Engineer: How does an antibody grip a site made largely of loops, where hydrophobic side chains lie among backbone groups that need hydrogen-bond partners? That is the problem posed by hydroxyacylglutathione hydrolase GloC from Clostridiaceae.

The target sequence: MKMSVIQAGAYMTNCYMIIDENTNESIVIDPGDAPDALLKAFKATKTKLSFILLTHGHADHTAAVSEFKKEFGVDVYMNEDDSKLINSGEYMFGTTSENATKCVSDGDELQFGDIKIKCIKTPGHTPGGMCYLIGNCLFSGDTLFNSSIGRTDFPGGNFQTLIDAIKNKLMKLDENIVVYPGHGEKTTIGYEKTHNPFI

The starting antibody Fv: VH: QVQLVQSGAEVKKPGASVKVSCKASGYTFTNYAMNWMRQAPGQGLEWMGWIFAHTDKTTYADKFQGRVTFTLDTSISTAYMELSRLRSDDTAVYYCARGILGPPGGNIIDIWGQGTLVTVSS VL: DVVMTQSPLSLPVTLGQPASISCRSSQSFLNGYEDKFLHWYLQKPGQSPQLLIYELSNRASGVPDRFSGSGSGTDFTLKISRVEAEDVGVYYCMQMRDHRATFGQGTKLEIK

Folding the sequences together gives this model.
Amino acid sequence: MKMSVIQAGAYMTNCYMIIDENTNESIVIDPGDAPDALLKAFKATKTKLSFILLTHGHADHTAAVSEFKKEFGVDVYMNEDDSKLINSGEYMFGTTSENATKCVSDGDELQFGDIKIKCIKTPGHTPGGMCYLIGNCLFSGDTLFNSSIGRTDFPGGNFQTLIDAIKNKLMKLDENIVVYPGHGEKTTIGYEKTHNPFI
Amino acid sequence: QVQLVQSGAEVKKPGASVKVSCKASGYTFTNYAMNWMRQAPGQGLEWMGWIFAHTDKTTYADKFQGRVTFTLDTSISTAYMELSRLRSDDTAVYYCARGILGPPGGNIIDIWGQGTLVTVSS
Amino acid sequence: DVVMTQSPLSLPVTLGQPASISCRSSQSFLNGYEDKFLHWYLQKPGQSPQLLIYELSNRASGVPDRFSGSGSGTDFTLKISRVEAEDVGVYYCMQMRDHRATFGQGTKLEIK
């Protein structure tokens, strides 16, 4: 498995491009802005895009989705609760053209090439926040960060819901799992378990 | 309406301690950080540290480590700052202020109390 | 600790003219993400400080659009496009990297 990280937009959102080297199939997680730059970077991988994953429906994680849909004609996955907020035009959320074409729920499994993706619903930053576990890598969106946690004061946010999701779902994972957040530097479950001041 | 109301002015002798209270209203107290700052007469703002109400975890500025203690009483939505072994250069207005969590901006200090003057004189 | 150095420390301005306040950090804020740890406060005479600009460039609620923040790395700037009488006070930059804050020395803005 090969991974590239491209930071995009005013909030430097981490866009992850993940490649199955055996099949040359790939996915994109959170194409958050700068569609021309992200499309150029993706095309340089010379891989077949299987689908797009969204960790949540905020605009800084979705703003290049419509350009990727137009270019590649692939499905976009997100949790239904955030998809509904996009459709209602909720503050901070993306637009309808950036919305999911298919939904994922807690416990679902997706696959591209030979690589399996475990979907873990972690509401609290948004009602439909999702983490994606791929091998030893957890793509946590805006649920868990290096030494921090997501804000819960935007529409649909809930502090206790976020804390419960982190403690009951993420802190139960293997401590060696590497966390790739929506913003900032990577971390590990083990490090956050002992050093995060908000958990 | 979010509001932070601090205890009244205090006069202390060198070597004593002072405990300043900060009562919060209009928001869920346990979901936010509480920062403490001070401002000596005619001087700039100085950050003393913060406490996160949900975990009771604290971070103290190095200058105050060992002299300052932050505590909470969540049943009355009140934060406290205690500064010990007072010196005349601890004379300042002390502020509490709410912190909004989460990156990118970290602990965004948004709402401030009215300030508490602490005068240390012999 | 990250030291924040403001200039100028005193800024007399004619009403209606632009103003610019510089804030320099002793350590570089890496990539565009860490720049978001930079915030600006205004303390009007006799008042508590109030949040003016958060996360580099976002205006706090009720702050007029004549205020703007920008910068990267070690160099950050607060601009006022047209100074009004209500803008008088002391402006502070503040950084919150690693949940440890430091303030600049303050810039006192006065009307000539």
């Amino acid at each position: 498995m090969k991974m590239s990280v491209i930071q995009a937009g005013a909030y430097m959102t981490n866009c992850y491009m993940i490649i199955d080297e055996n099949t040359n199939e790939s996915i994109v997680i959170d194409p958050g802005d700068a569609p021309d730059a992200l499309l150029k970077a993706f095309k340089a991988t010379k891989t077949k895009l299987s689908f797009i994953l969204l960790t949540h429906g905020h605009a800084d994680h979705t703003a290049a989705v419509s350009e990727f849909k137009k270019e590649f004609g692939v499905d976009v996955y997100m949790n239904e609760d955030d998809s509904k907020l996009i459709n209602s035009g909720e503050y901070m959320f993306g637009t309808t053209s950036e919305n999911a074409t298919k939904c994922v729920s807690d416990g679902d499994e997706l696959q591209f090439g030979d690589i399996k993706i475990k979907c873990i619903k972690t509401p609290g930053h948004t009602p439909g926040g999702m983490c994606y576990l791929i091998g030893n890598c957890l793509f946590s969106g805006d649920t868990l960060f290096n030494s921090s946690i997501g804000r819960t004061d935007f529409p649909g946010g809930n502090f206790q819901t976020l804390i419960d999701a982190i403690k009951n779902k993420l802190m139960k994972l293997d401590e060696n799992i590497v966390v790739y957040p929506g913003h900032g530097e990577k971390t590990t479950i083990g490090y956050e378990k002992t050093h995060n001041p908000f958990i | 309406q979010v509001q932070l109301v601090q205890s009244g002015a205090e006069v202390k002798k060198p070597g004593a301690s002072v405990k300043v209270s900060c009562k919060a209203s209009g928001y869920t107290f346990t979901n936010y950080a509480m920062n403490w700052m001070r401002q000596a007469p005619g001087q700039g703002l100085e950050w003393m540290g913060w406490i996160f109400a949900h975990t009771d975890k604290t971070t103290y500025a190095d200058k105050f480590q060992g002299r300052v203690t932050f505590t909470l009483d969540t049943s009355i939505s009140t934060a406290y700052m205690e500064l010990s072994r007072l010196r005349s250069d601890d004379t300042a207005v002390y502020y509490c202020a709410r912190g909004i969590l989460g990156p990118p901006g970290g602990n965004i200090i948004d709402i401030w109390g009215q300030g508490t003057l602490v005068t240390v004189s012999s | 600790d990250v030291v924040m150095t403001q200039s100028p420390l005193s800024l007399p301005v004619t009403l209606g003219q632009p103003a610019s306040i510089s804030c320099r950090s002793s350590q570089s804020f890496l990539n565009g993400y860490e720049d978001k740890f930079l915030h600006w406060y205004l303390q009007k005479p006799g008042q508590s400080p109030q949040l003016l600009i958060y996360e580099l460039s976002n205006r706090a609620s009720g702050v007029p659009d004549r205020f703007s923040g920008s910068g990267s790395g070690t160099d950050f700037t607060l601009k006022i496009s047209r100074v009004e009488a209500e803008d008088v006070g002391v402006y502070y930059c503040m950084q919150m990297r690693d949940h440890r804050a430091t303030f600049g020395q303050g810039t006192k803005l006065e009307i000539k």

Analyst: All structures and binding outcomes here come from a predictive model, and none is an experimental measurement. Numbering runs sequentially along each chain, without an antibody scheme. Each step is compared with the reference, the best design so far.

Engineer: Heavy-chain L101 rests against target F198. What does L101R do?

Analyst: It is computed to be strongly unfavorable, and no reliable complex emerges. A charged side chain probably suits this aromatic neighbor much less than leucine does.

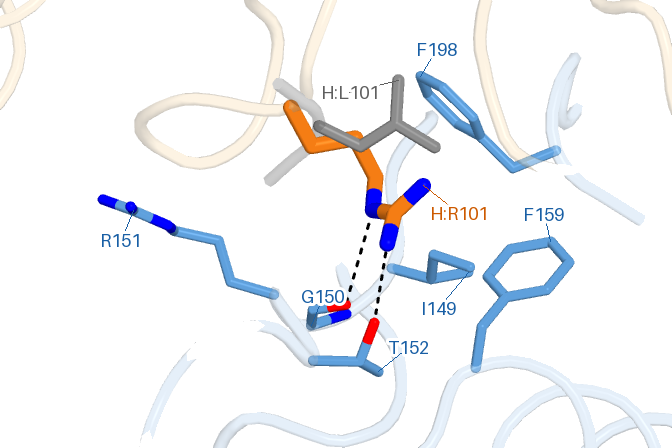
Heavy-chain L101R, old side chain gray and new orange, with target residues including R151 and F198 in blue. Here and below, any dashes link polar atoms that lie close in one sampled model; only those that persist from model to model count as bonds in the text.

Engineer: Heavy-chain T30 only grazes target F159. What about T30Y?

Analyst: It comes out behind in the prediction. The tyrosine merely brushes target Q160, and heavy-chain T55 loses its hydrogen bond to the target P197 backbone. The bulk may shift the neighboring loop for little return.

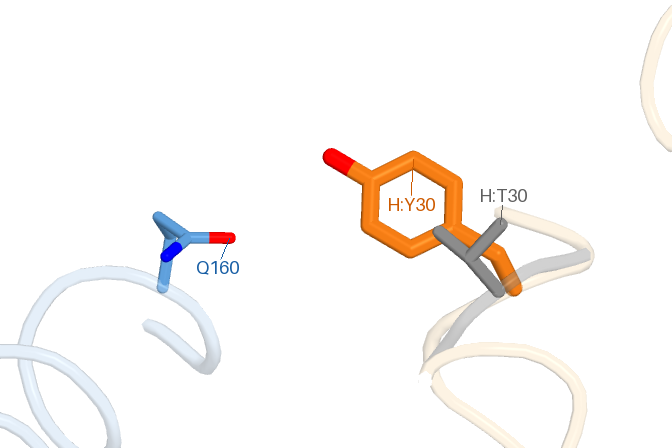
Heavy-chain T30Y beside target Q160.

Engineer: Light-chain Y33 touches target M12, H183 and G184, while light-chain H99 meets target F198 and hydrogen-bonds to the S147 backbone. How does Y33Q+H99M fare?

Analyst: It is a far poorer predicted binder, with no dependable placement. Losing ring packing or the hydrogen bond could be responsible, but the swaps cannot be judged separately.

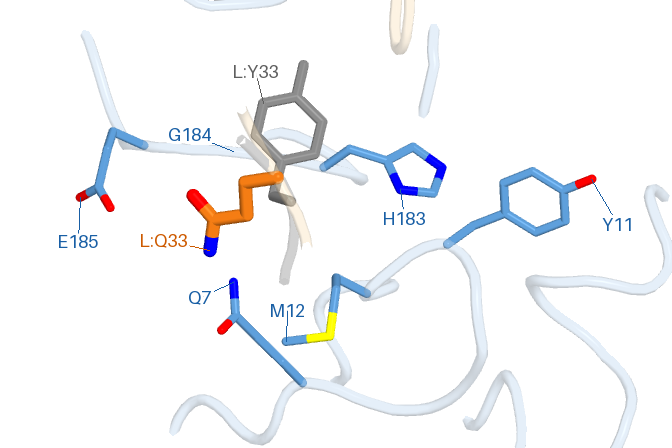
Light-chain Y33Q near target Y11, M12, H183 and G184.

Engineer: Heavy-chain H54 leans on target F159. What happens with H54F?

Analyst: The prediction is about level, so the reference stays. Phenylalanine reaches target F159, Q160 and I163, while light-chain K36 loses its packing against target Y11. Those changes may offset each other.

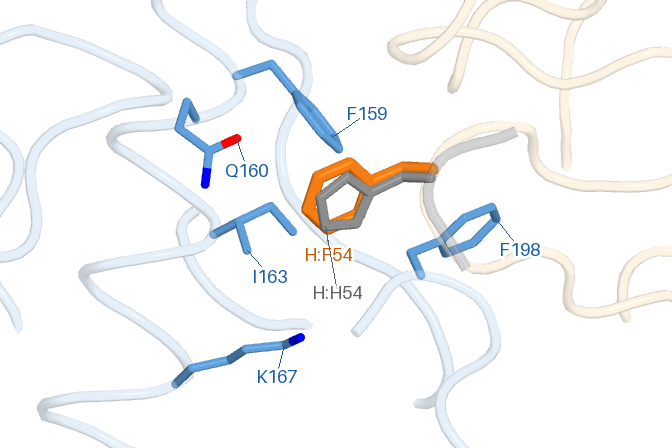
Heavy-chain H54F near target F159, Q160 and I163.

Engineer: Heavy-chain F52 contacts target F159 and F198. And F52G?

Analyst: That falls far behind in the prediction, leaving no credible bound arrangement. Removing the ring probably opens a gap in an aromatic cluster, and glycine may also loosen the loop.

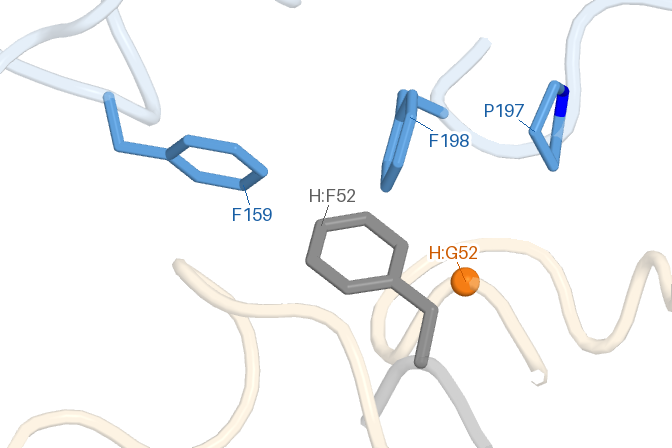
Heavy-chain F52G with target F159, P197 and F198.

Engineer: Take heavy-chain N31Y + light-chain K36R. The asparagine touches target F159; the lysine touches target Y11 and hydrogen-bonds to the A10 backbone.

Analyst: Predicted binding hardly moves, and neither swap is kept. Both new residues retain the packing partners, but arginine lacks the backbone bond, while heavy-chain L101 gains contact with target R151. It looks like an even trade.

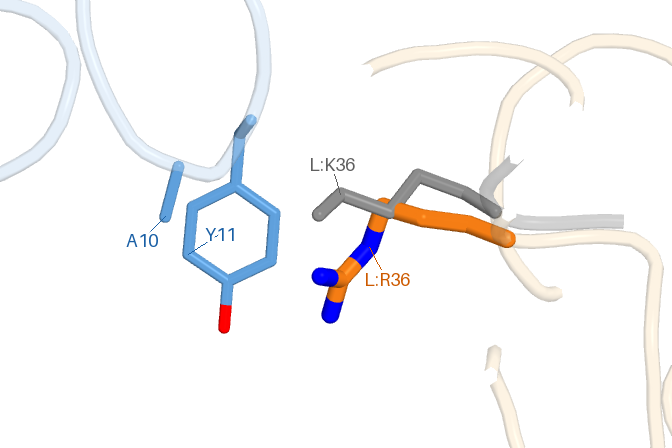
Light-chain K36R beside target A10 and Y11.

Engineer: In CDR-H3, heavy-chain G102 skims target S148, I149 and R151, and heavy-chain P103 sits against target F145 and S148. What of G102D+P103I?

Analyst: It ties with the reference in the prediction and is set aside. Aspartate forms a salt bridge with target R151, and isoleucine switches to target Y11. The cost of stripping water from the charges may cancel their attraction.

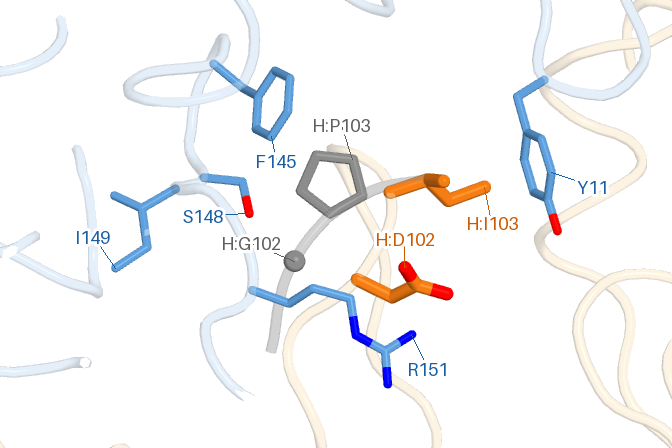
Heavy-chain G102D+P103I with target Y11, F145, S148, I149 and R151.

Engineer: And heavy-chain H54R+G102H, replacing the histidine on target F159 and the glycine near target R151?

Analyst: The pair is computed to be highly unfavorable, with no trustworthy pose. Arginine may suit the hydrophobic patch poorly, or histidine may crowd CDR-H3; this step cannot distinguish them.

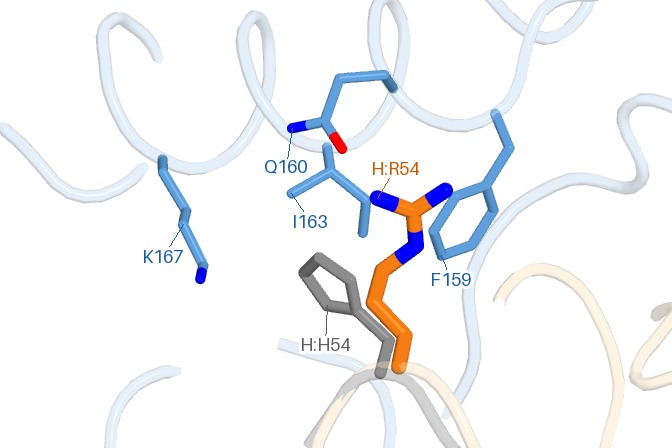
Heavy-chain H54R, laid onto the earlier design's pose, near target F159, Q160, I163 and K167.

Engineer: What does heavy-chain N31Y do alone, where asparagine meets target F159?

Analyst: It is computed to be roughly neutral and is not kept. Tyrosine touches the same F159 and finds no new partner. That suggests light-chain K36R is also close to neutral in the earlier pair.

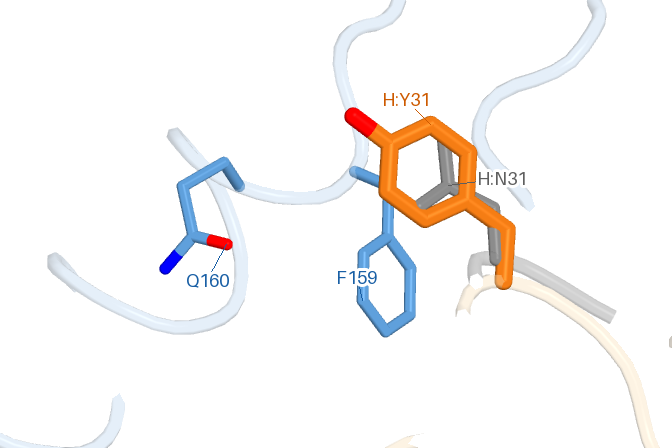
Heavy-chain N31Y beside target F159 and Q160.

Engineer: How about heavy-chain G102Q, given the glycine's faint contact with target S148, I149 and R151?

Analyst: This is a much poorer predicted binder, without a well-defined complex. Since aspartate is tolerated alongside heavy-chain P103I, glycine is not indispensable. Glutamine is longer and cannot form that salt bridge, so it may crowd the site without compensation.

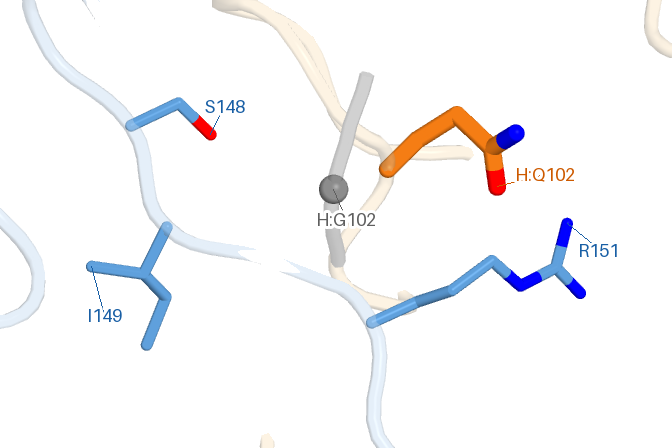
Heavy-chain G102Q with target S148, I149 and R151.

Engineer: Back at the histidine touching target F159, what does heavy-chain H54Y give?

Analyst: It comes out ahead in the prediction and becomes the reference. Tyrosine spans F159 and I163 on a target helix. Phenylalanine reaches these too without a gain, so the hydroxyl may matter, although the contacts at this step do not show how.

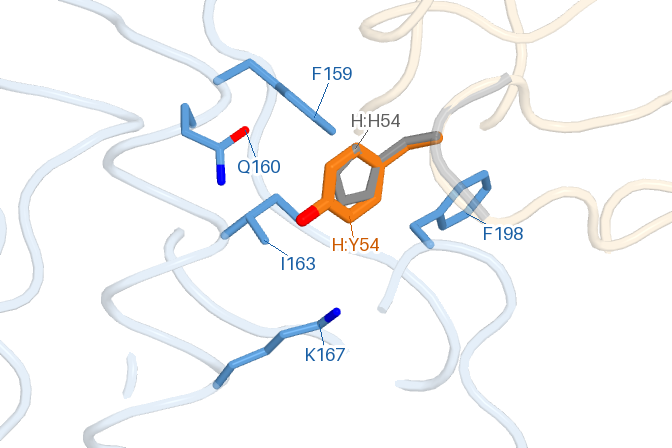
Heavy-chain H54Y near target F159, Q160 and I163.

Engineer: What if the leucine against target F198 changes shape, with heavy-chain L101I?

Analyst: Predicted binding is essentially unchanged, so leucine stays. Isoleucine holds target F198 and adds I149. Set beside the arginine result, this suggests that hydrophobic character matters more here than branching.

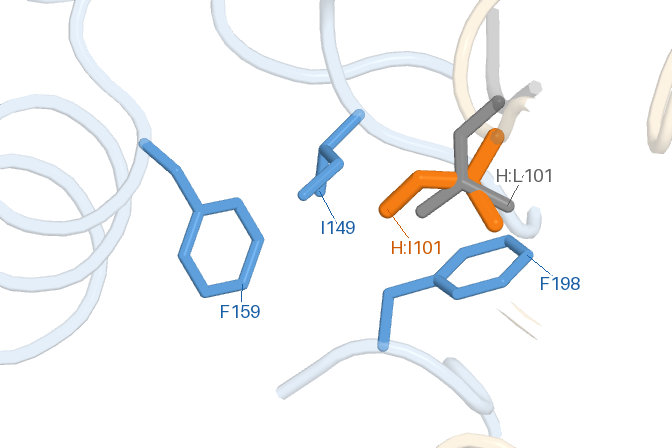
Heavy-chain L101I with target I149, F159 and F198.

Engineer: In this reference, heavy-chain P103 touches target F145. How does P103V fare?

Analyst: It is computed to be favorable and is carried forward. Valine contacts target Y11 instead, and light-chain Y33 also picks up Y11 while leaving target G184. A small branched residue may fit that ring well. Isoleucine reaches it too, but its pairing with heavy-chain G102D obscures its own effect.

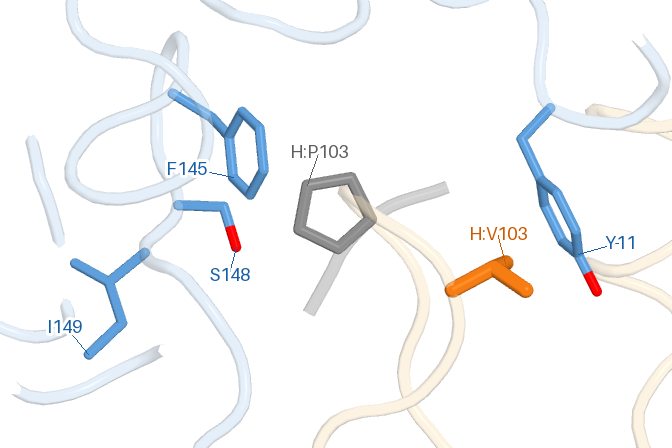
Heavy-chain P103V with target Y11, F145, S148 and I149.

Engineer: Consider heavy-chain N31W+W50I. The asparagine meets target F159, and the existing tryptophan covers target P197 and F198.

Analyst: The result is a better predicted binder, and both swaps enter the reference. Heavy-chain W31 lies against target F159, while heavy-chain I50 has no persistent target contact. Heavy-chain F52 exchanges target F159 for P197, and heavy-chain L101 gains target I149. The hydrophobic cluster seems to repack, but neither swap can take the credit alone.

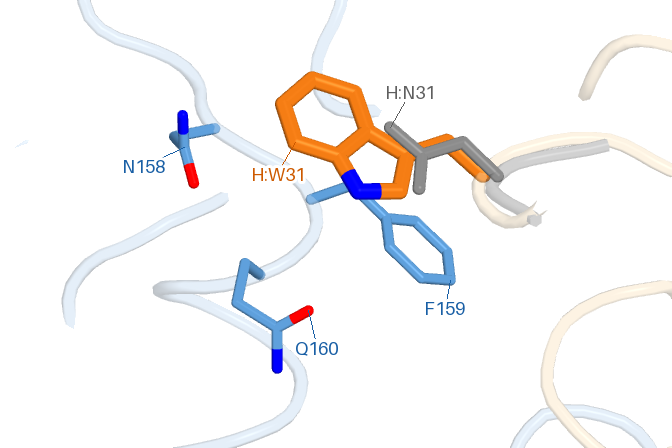
Heavy-chain N31W near target N158, F159 and Q160.

Engineer: Light-chain D98 makes no lasting contact with the target. What does D98N change?

Analyst: Very little in the prediction, so aspartate remains. Asparagine finds no steady partner either, suggesting that this charge matters little to the interface.

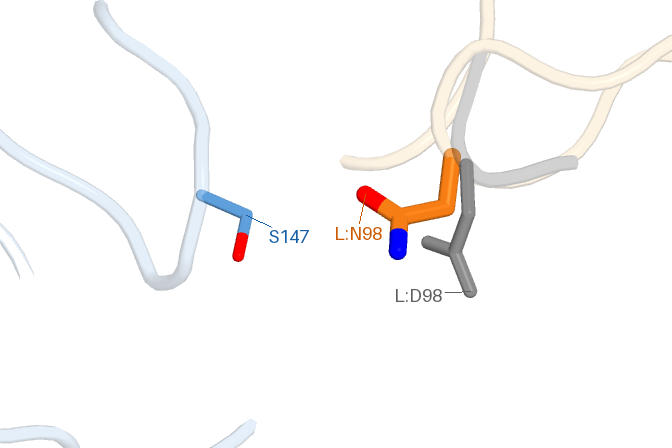
Light-chain D98N near target S147.

Engineer: Heavy-chain G102 now just brushes target R151. And G102Y?

Analyst: It comes out far behind in the prediction. Tyrosine lies against R151, but heavy-chain V103 loses target Y11. As with glutamine, a large side chain probably disturbs how the loop sits.

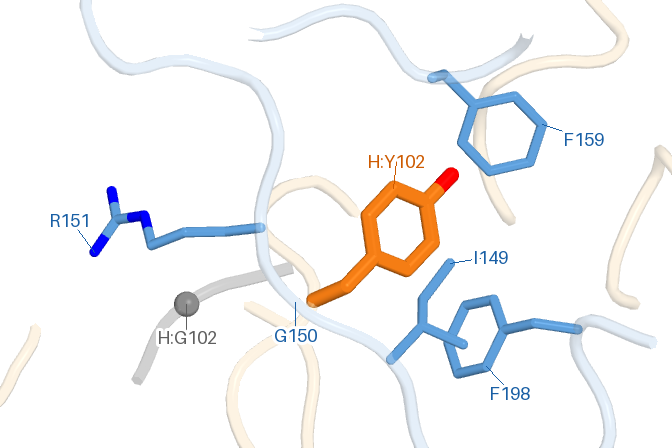
Heavy-chain G102Y, with the old binder laid onto the new pose, near target I149, G150 and R151.

Engineer: Heavy-chain F52 now rests on target P197 and F198. What about F52L?

Analyst: It is computed to be strongly unfavorable. Leucine keeps both partners, but CDR-H3 rearranges. Heavy-chain L101 loses target I149 and R151, while heavy-chain V103 trades target Y11 for F145 and backbone hydrogen bonds to I149 and R151. The contacts alone do not explain so large a drop. Together with the glycine result, it suggests that the flat ring organizes the surrounding packing.

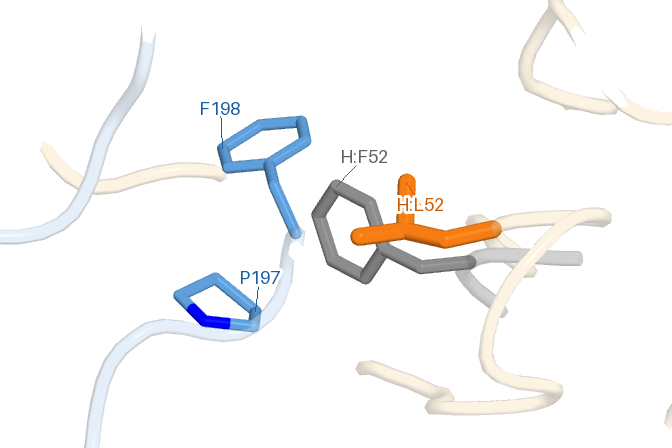
Heavy-chain F52L beside target P197 and F198.

Engineer: Which design is best overall?

Analyst: The one carrying heavy-chain N31W+W50I+H54Y+P103V, with the light chain unchanged. It is a far better predicted binder than the start, and its interface is modelled with confidence.

Its sequence: VH: QVQLVQSGAEVKKPGASVKVSCKASGYTFTWYAMNWMRQAPGQGLEWMGIIFAYTDKTTYADKFQGRVTFTLDTSISTAYMELSRLRSDDTAVYYCARGILGVPGGNIIDIWGQGTLVTVSS VL: DVVMTQSPLSLPVTLGQPASISCRSSQSFLNGYEDKFLHWYLQKPGQSPQLLIYELSNRASGVPDRFSGSGSGTDFTLKISRVEAEDVGVYYCMQMRDHRATFGQGTKLEIK

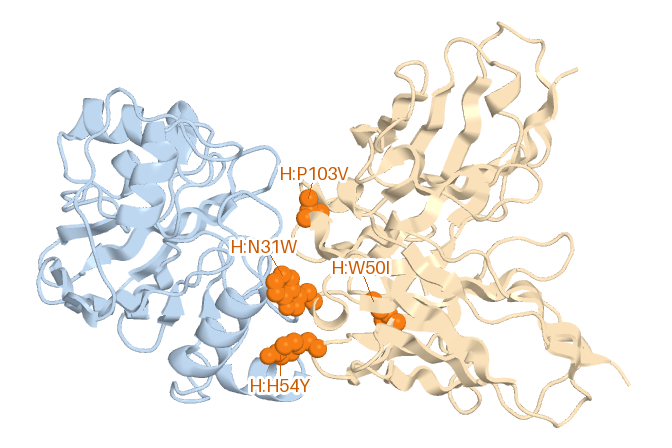
The whole final complex, target pale blue and binder pale orange, with side chains that differ from the start as orange spheres.

Engineer: So what does this target want from a binder?

Analyst: The predictions favor a hydrophobic core around target F198, with an aromatic ring at heavy-chain 52 and leucine or isoleucine at heavy-chain 101. On the target helix, they favor heavy-chain Y54, which in the final model covers F159 and I163 and hydrogen-bonds to Q160. Heavy-chain W31 also covers target F159, though it is supported only together with W50I. Valine at heavy-chain 103 suits target Y11.

Around that core, heavy-chain T55 and K57 and light-chain H99 hydrogen-bond to the target backbone at P197, N196 and S147 respectively, though no step isolates their contributions. The predictions argue against arginine at heavy-chain 101, tyrosine at heavy-chain 30, long or bulky residues at heavy-chain 102, removing the ring at heavy-chain 52, and giving up light-chain Y33 and H99 together.